The target is the virulence factor membrane-bound polymerase C-terminal domain-containing protein of Paludibacterium denitrificans.

Target sequence: MEKIIAIGRNPLWAMEADGVLANYLDPSRDQLALKKDIFERLAAYRPYPNLLTKLAVIQALDGQPALARQNIVLLLASYPDAAPVTYAMLQRRPEPEVQPLAELAKTAAEAYLKAGANTDA

Starting nanobody, numbered sequentially along the chain: EVQLQASGGGLVQPGGSLRLSCAASGITVSRYAMSWYRQAPGKQREVVATILIVGALLYQDSVEGRFTISRDMAKNTVYLQMNSLKPEDTAVYFCNAVGRGRELYEYWGQGTQVTVSS

The predicted pose of the binder on its target:
């Protein structure tokens, strides 16, 4: 815990260390406040699909569904091609707070794949 | 210069309807994800409806079935048709455009007030 926080205080290598650590952090209720702080700081520096997905999950679990939805919408708006992977990540979550986020990603993923695919009508 | 001009707010009775308009200049609405956000007094701004570049429609659960987002390419305008309005829909509504790639391609319009009360 202290080592993660101390690493996060050094601007350059601390952000690299936070980025590596975030890949191993599951956005679960365990140590929620600390994980949320880490994901929020990283997203403010360099937002990318996997990070925004984890931040949205942690925000939903922390009782902030509006912020979580906003981050998923921004992800889907900025990275349309990430919608299928985002849905795959979210649909595996057991938490009921995450289901509304998964539904957003599903709608976007279906539309993205349809736009890029031939269909037998 | 990019401008998003939101209009169409007003006072309406519960159960009533309003149509918000967001006229865009400096961008083409079909090349951006277009959203309506709202902010009620003392609350955080929240996304209400989005039309993605590929045309997918995303809605907040509380408005799905009552609100419809659409875009008119010829007028370069995005609409929010709000039906069956409730007092909890009272808020300032904002138009937003998000560009592909870098998340910093976000543009905001001025707000338009919607008040639902008897």
């Amino acid at each position: 815990m202290e080592k993660i926080i101390a690493i996060g205080r050094n601007p350059l290598w601390a952000m690299e260390a936070d980025g590596v650590l975030a890949n191993y952090l599951d956005p679960s209720r365990d140590q929620l406040a600390l994980k949320k702080d880490i994901f929020e700081r990283l997203a403010a520096y360099r937002p990318y699909p996997n990070l925004l997905t984890k931040l949205a999950v942690i925000q939903a679990l922390d009782g902030q569904p509006a912020l979580a939805r906003q981050n998923i919408v921004l992800l889907l708006a900025s990275y349309p091609d990430a919608a299928p992977v985002t849905y795959a990540m979210l649909q595996r979550r057991p938490e009921p707070e995450v289901q509304p986020l998964a539904e957003l990603a599903k709608t976007a993923a279906e539309a993205y794949l349809k736009a890029g695919a031939n269909t037998d009508a | 210069e990019v401008q998003l001009q939101a209009s169409g707010g007003g006072l309406v009775q519960p159960g009533g309807s309003l149509r918000l308009s967001c006229a865009a200049s400096g961008i083409t609405v079909s090349r951006y994800a277009m959203s309506w956000y709202r902010q009620a007094p003392g609350k955080q701004r929240e996304v209400v409806a989005t039309i993605l570049i590929v045309g997918a429609l995303l809605y907040q659960d509380s408005v799905e079935g009552r609100f419809t987002i659409s875009r008119d390419m010829a007028k370069n305008t995005v609409y929010l048709q709000m039906n069956s309005l409730k007092p909890e829909d009272t808020a300032v509504y904002f138009c937003n455009a998000v560009g592909r790639g870098r998340e910093l391609y976000e543009y905001w319009g001025q707000g338009t007030q919607v008040t639902v009360s008897s």

However plausible they look, all the structures and binding effects here are predictions, not measurements.

## Mutant 1: position 52

Q: Is the binder swap Leu52→Met likely to hurt the interaction with the target?

A: Yes, it is predicted to hurt it badly. In the starting design, our first incumbent, Leu52 of CDR2 rests against the target's helical Leu76, Ala77 and Ala108. With methionine, no reliable pose emerges. Both residues are hydrophobic, so this spot may depend on leucine's branched shape.

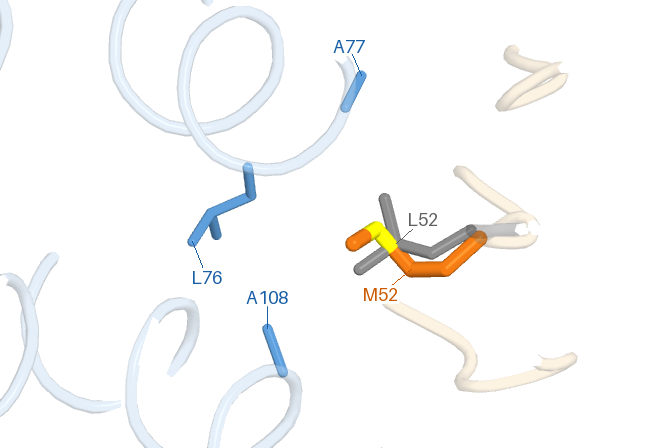
Leu52→Met laid onto the earlier pose beside target Leu76, Ala77 and Ala108, with the old side chain gray, the new one orange and target residues blue. Each close-up shows one of several predicted models, with close polar atoms joined by dashes; the discussion ignores those that don't recur across predictions.

## Mutant 2: positions 52 and 59

Q: How does Leu52→Phe with Tyr59→Leu compare with the incumbent in affinity?

A: It is predicted to fall far short. The complex cannot be modelled with confidence. A rigid ring may crowd the space Leu52 fills. Binder Tyr59, also in CDR2, makes a backbone hydrogen bond to target Arg69, which leucine could in principle keep, but the two swaps cannot be judged apart.

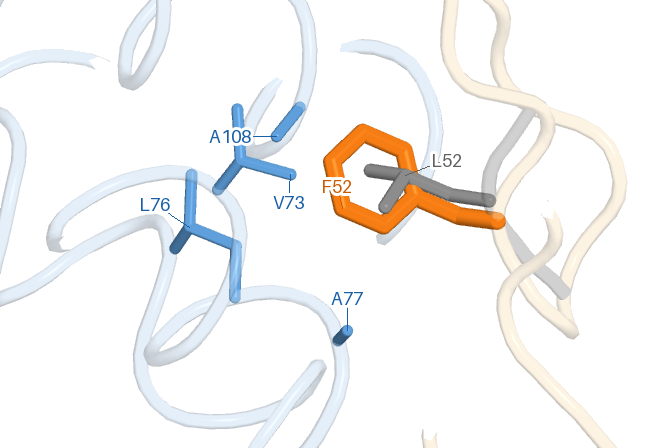
Leu52→Phe with target Val73, Leu76, Ala77 and Ala108.

## Mutant 3: positions 54 and 100

Q: With Val54→Tyr and Arg100→Pro, is binding tightened or loosened?

A: Tightened, by the look of the model. In CDR2, Val54 touches target Ala111 and Ala115, whereas tyrosine reaches Pro80, Tyr112 and Ala115. In CDR3, Arg100 leans on target Pro80, while proline only grazes Ala77 and Ser78. Binder Ile53 also picks up Pro80. Broader packing or a stiffer CDR3 could explain the gain. Both swaps enter the new incumbent.

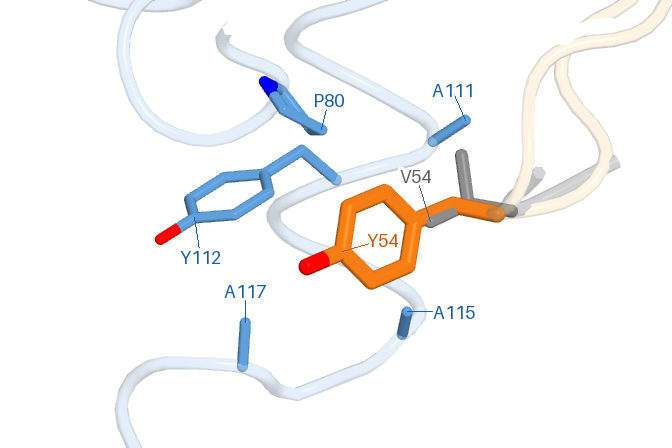
Val54→Tyr with target Pro80, Ala111, Tyr112 and Ala115.

## Mutant 4: positions 52 and 104

Q: In terms of binding, is Leu52→Arg with Leu104→Phe an improvement or a regression?

A: A large predicted regression, with no dependable pose. Arginine would bring a charge into the nonpolar surroundings of binder Leu52. Binder Leu104, in CDR3, fits against target Pro47, Leu74 and Ser78, where a ring may be too bulky. Either swap could be responsible.

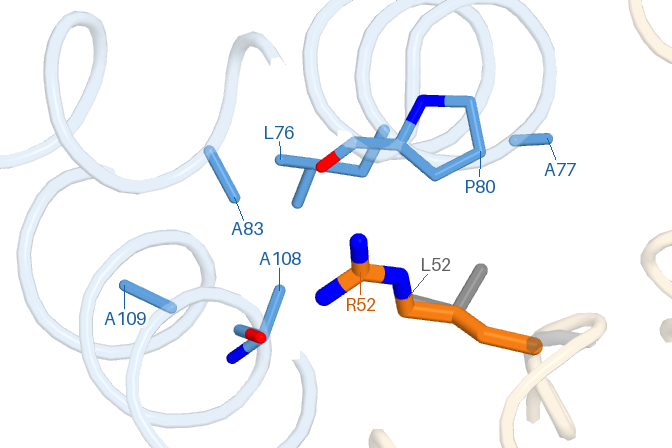
Leu52→Arg laid onto the earlier pose near target Leu76, Ala77, Pro80 and Ala108.

## Mutant 5: position 99

Q: Does Gly99→Ala make the nanobody bind better?

A: Yes, predicted binding goes up. Gly99 in CDR3 just brushes target Ser78, and alanine just brushes Ala77 and Ser78, so direct contact explains little. However, binder Leu104 exchanges its packing against Ser78 for a backbone hydrogen bond to it. Alanine is less flexible than glycine and may steady the loop in a useful shape. Ala99 is carried forward.

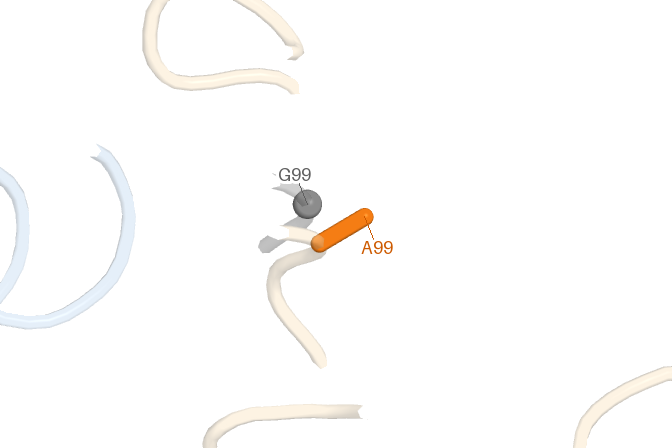
Gly99→Ala, with no target residue close enough to be drawn.

## Mutant 6: positions 35 and 56

Q: What do Ser35→Gln and Ala56→Asp do to binding?

A: Decline, and the predicted drop is steep. Binder Ser35 in CDR1 lies at the edge of contact with target Val73, as does Ala56 in CDR2 with Thr107, Ala108 and Ala111. The mutant has no trustworthy pose. These small residues may have little room to grow, and aspartate would face a surface with little to offset its charge.

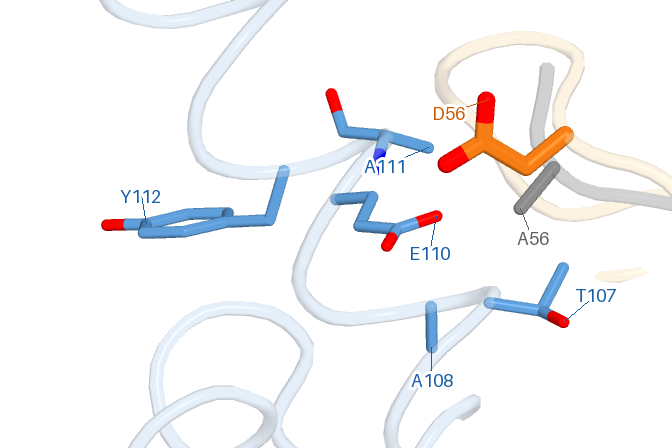
Ala56→Asp laid onto the earlier pose near target Thr107, Ala108, Glu110 and Ala111.

## Mutant 7: positions 33 and 58

Q: Are Ala33→Gly and Leu58→Tyr likely to hurt the interaction?

A: Yes, severely, according to the prediction. Ala33 in CDR1 sits against target Ala77, which glycine hardly reaches. Leu58 in CDR2 covers target Leu104 and Thr107; tyrosine instead meets Val73 and Leu104 and hydrogen-bonds to the target backbone at Leu104 and Ala108. Binder Tyr54 gains Ala111, but binder Val47 loses Val73 and binder Leu52 loses Ala108. The new contacts apparently fail to repay the disturbed packing.

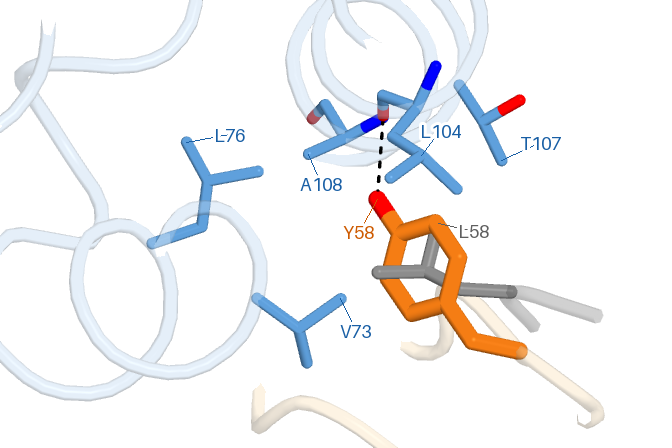
Leu58→Tyr with target Val73, Leu104, Thr107 and Ala108.

## Mutant 8: positions 50 and 54

Q: How does Thr50→Ile with Tyr54→Gln compare with the incumbent?

A: Its expected affinity falls far short, and the model finds no convincing placement. Binder Thr50 in CDR2 already touches target Val73, so the larger isoleucine may crowd it. Glutamine replaces the ring lying against target Pro80, Tyr112 and Ala115 with a flexible polar chain. The pair does not reveal which matters more.

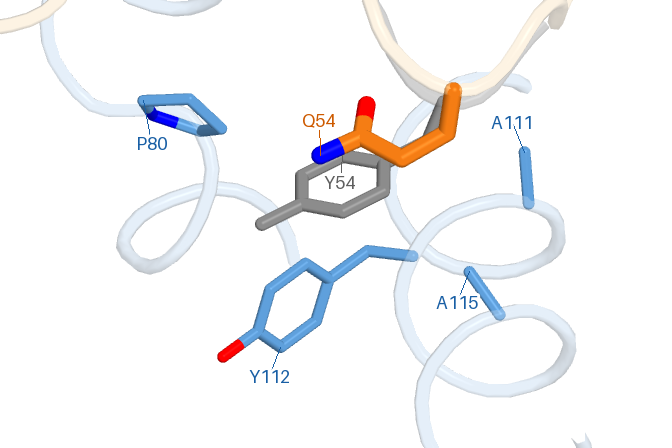
Tyr54→Gln laid onto the earlier pose near target Pro80, Ala111, Tyr112 and Ala115.

## Mutant 9: positions 54 and 58

Q: Do Tyr54→Phe and Leu58→Gly tighten or loosen binding?

A: They loosen it greatly in the prediction, leaving no credible pose. Phenylalanine removes only a hydroxyl from binder position 54, while glycine removes the entire side chain that covers target Leu104 and Thr107. That makes Leu58→Gly the likelier cause, though it is not tested alone.

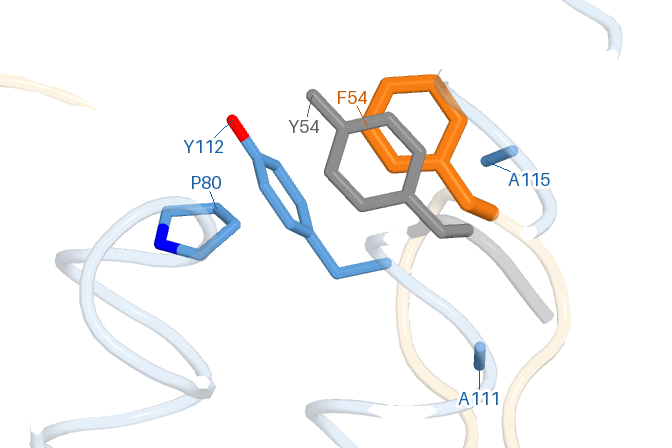
Tyr54→Phe laid onto the earlier pose near target Pro80, Ala111, Tyr112 and Ala115.

## Mutant 10: positions 56 and 104

Q: Is Ala56→Met with Leu104→Trp an improvement or a regression?

A: A major regression in computed binding. Binder Leu104 now nestles among target Pro47, Leu52 and Leu74, with its backbone bonded to Ser78, while binder Ala56 skims the helix around target Ala108. Both swaps add considerable bulk and no reliable pose remains, which suggests that at least one site overflows.

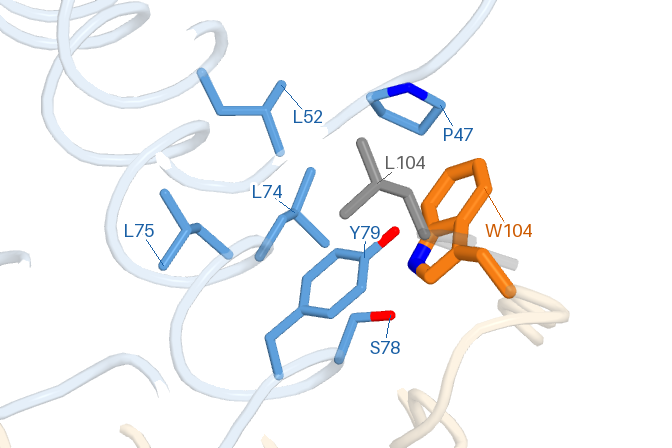
Leu104→Trp laid onto the earlier pose near target Pro47, Leu52, Leu74 and Ser78.

## Mutant 11: positions 33 and 100

Q: Do Ala33→Trp and Pro100→Trp make the nanobody bind better?

A: No, it is predicted to bind much worse. In the incumbent, binder Ala33 meets target Ala77 and binder Pro100 has settled against target Pro80. The mutant docks differently, with Trp33 on target Ile38 and Trp100 on target Leu21. The original arrangement probably cannot accommodate one or both large rings.

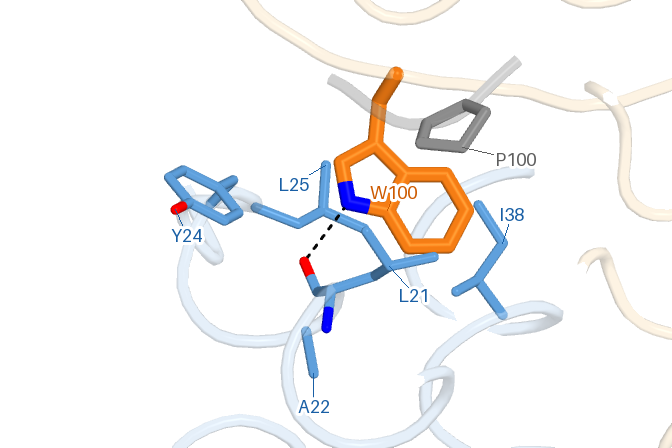
Pro100→Trp, with the old binder laid onto the new pose near target Leu21, Tyr24, Leu25 and Ile38.

## Mutant 12: positions 56 and 104

Q: What verdict describes the binding effect of Ala56→Val with Leu104→Ile?

A: Decline, as modelled. Valine turns binder Ala56's light touch into packing against target Ala111, but binder Leu52 loses Ala108. Isoleucine keeps target Pro47 and Leu74 and adds Tyr79, yet gives up target Leu52 and the hydrogen bond to Ser78. Binder Arg102 gains a backbone hydrogen bond to Tyr79. Both new side chains branch next to the backbone, which may spoil the fit.

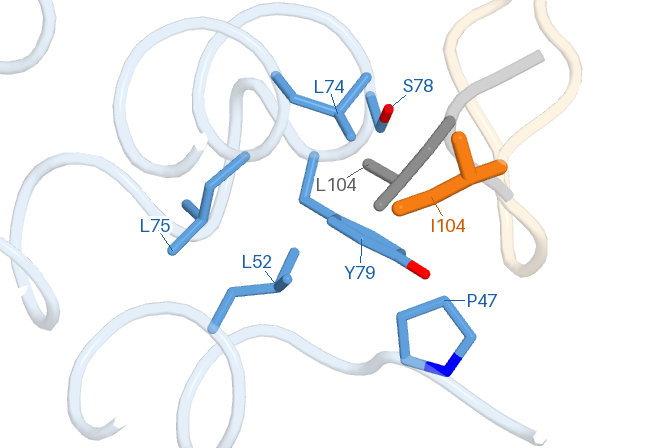
Leu104→Ile with target Pro47, Leu52, Leu74, Ser78 and Tyr79.

## Mutant 13: positions 52 and 104

Q: Is Leu52→Val with Leu104→Ile likely to hurt the interaction?

A: Yes, the model says it does. The shorter valine loses target Ala77 and Ala108 and scarcely reaches Leu76. Isoleucine again holds Pro47 and Leu74 but drops target Leu52 and the Ser78 bond, while binder Arg102 again bonds to Tyr79. The repeated pattern suggests that leucine's shape matters at binder position 104, although both isoleucine mutants carry a second swap.

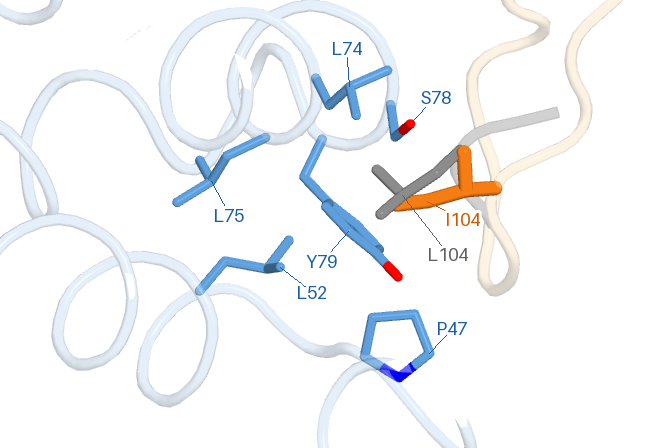
Leu104→Ile with target Pro47, Leu52, Leu74 and Ser78.

## Mutant 14: position 54

Q: How does Tyr54→Pro compare with the incumbent in affinity?

A: It falls short in the prediction. Binder Tyr54 spans target Pro80, Tyr112 and Ala115, whereas proline touches only Ala111. Proline also restricts the backbone and removes its amide hydrogen, so the cost may lie in the shape of CDR2 rather than in the lost contacts.

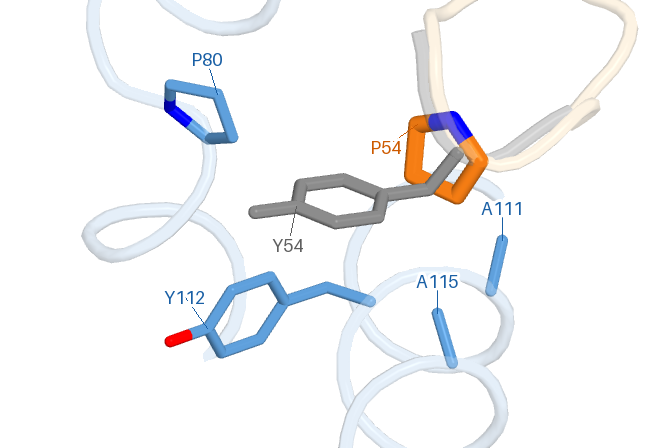
Tyr54→Pro with target Pro80, Ala111, Tyr112 and Ala115.

## Mutant 15: positions 54 and 58

Q: With Tyr54→His and Leu58→Ile, is binding tightened or loosened?

A: Loosened, going by the model. Histidine keeps target Tyr112 and Ala115 and trades Pro80 for Ala111. Isoleucine keeps target Leu104 but loses Thr107. A more polar ring or thinner coverage of the helix could each contribute.

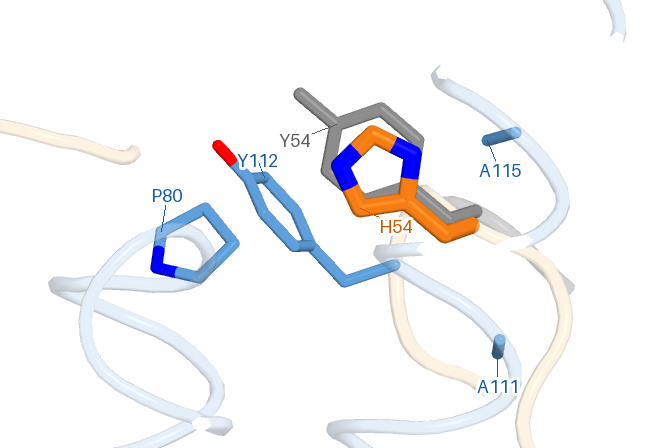
Tyr54→His with target Pro80, Ala111, Tyr112 and Ala115.

## Mutant 16: position 54

Q: Is Tyr54→Ala an improvement or a regression?

A: Neither; it is predicted to perform on par, and the incumbent stays. Alanine gives up target Pro80, Tyr112 and Ala115 for Ala111, and binder Leu104 gains target Tyr79. The tyrosine ring thus seems dispensable. Proline touches the same Ala111 yet fares worse, which points to its backbone as the problem. Arg100→Pro may also deserve more of the credit in mutant 3.

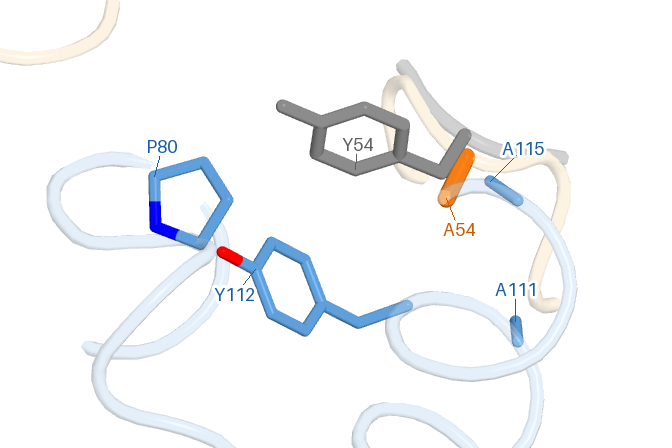
Tyr54→Ala with target Pro80, Ala111, Tyr112 and Ala115.

## Mutant 17: positions 54 and 101

Q: Do Tyr54→Thr and Gly101→Ser make the nanobody bind better?

A: Yes, computed binding goes up. Threonine, like alanine, leaves the tyrosine's partners and rests on target Ala111. Ser101 in CDR3 keeps glycine's backbone-to-backbone hydrogen bond with target Ser78. Binder Arg102 adds backbone hydrogen bonds to Ser78, and framework Gln60 gains contact with target Arg69. Replacing another glycine may further organize CDR3, though neither swap is isolated. Both are kept.

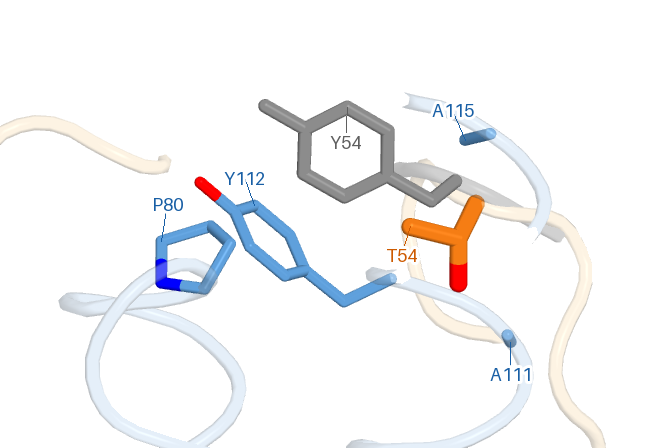
Tyr54→Thr with target Pro80, Ala111, Tyr112 and Ala115.

## What the predictions favor

Mutant 17 is the best design overall, with a confidently modelled interface and far better predicted binding than the start. It carries Val54→Thr, Gly99→Ala, Arg100→Pro and Gly101→Ser.

Final sequence: EVQLQASGGGLVQPGGSLRLSCAASGITVSRYAMSWYRQAPGKQREVVATILITGALLYQDSVEGRFTISRDMAKNTVYLQMNSLKPEDTAVYFCNAVAPSRELYEYWGQGTQVTVSS

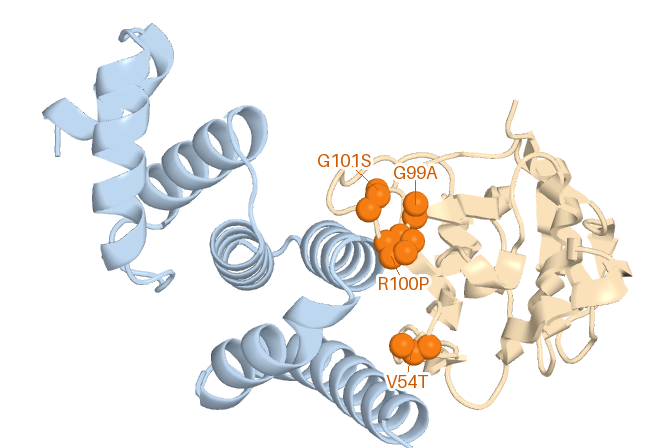
The final complex, with the target pale blue, the binder pale orange and the side chains that differ from the start as orange spheres.

The predictions favor closely fitted, modest side chains against the target's helices. Keep binder Leu52 on target Leu76, Ala77 and Ala108, binder Leu58 on target Leu104 and Thr107, and binder Leu104 among target Pro47, Leu52, Leu74, Ser78 and Tyr79. Every mutant that replaces one of these leucines fares worse, although only Leu52→Met is tested alone. Binder Ala33, Ser35, Thr50 and Ala56 also appear best left as they are, on the evidence of paired swaps. Position 54 is more tolerant, and a small alanine or threonine against target Ala111 suffices.

Around target Ser78, the models favor a CDR3 with Ala99, Pro100 and Ser101, probably because it is less flexible. Binder residues 101 to 104 all make backbone hydrogen bonds to Ser78, and binder Arg102 forms a salt bridge with target Asp81. Framework Tyr37, Gln44, Val47 and Gln60 extend the interface across target Leu67, Arg69, Gln70 and Val73, though their importance is untested.

The changes to avoid, as far as these predictions go, are proline at binder position 54, large rings or charges in the snug nonpolar sites, and trimming the side chains that fill them.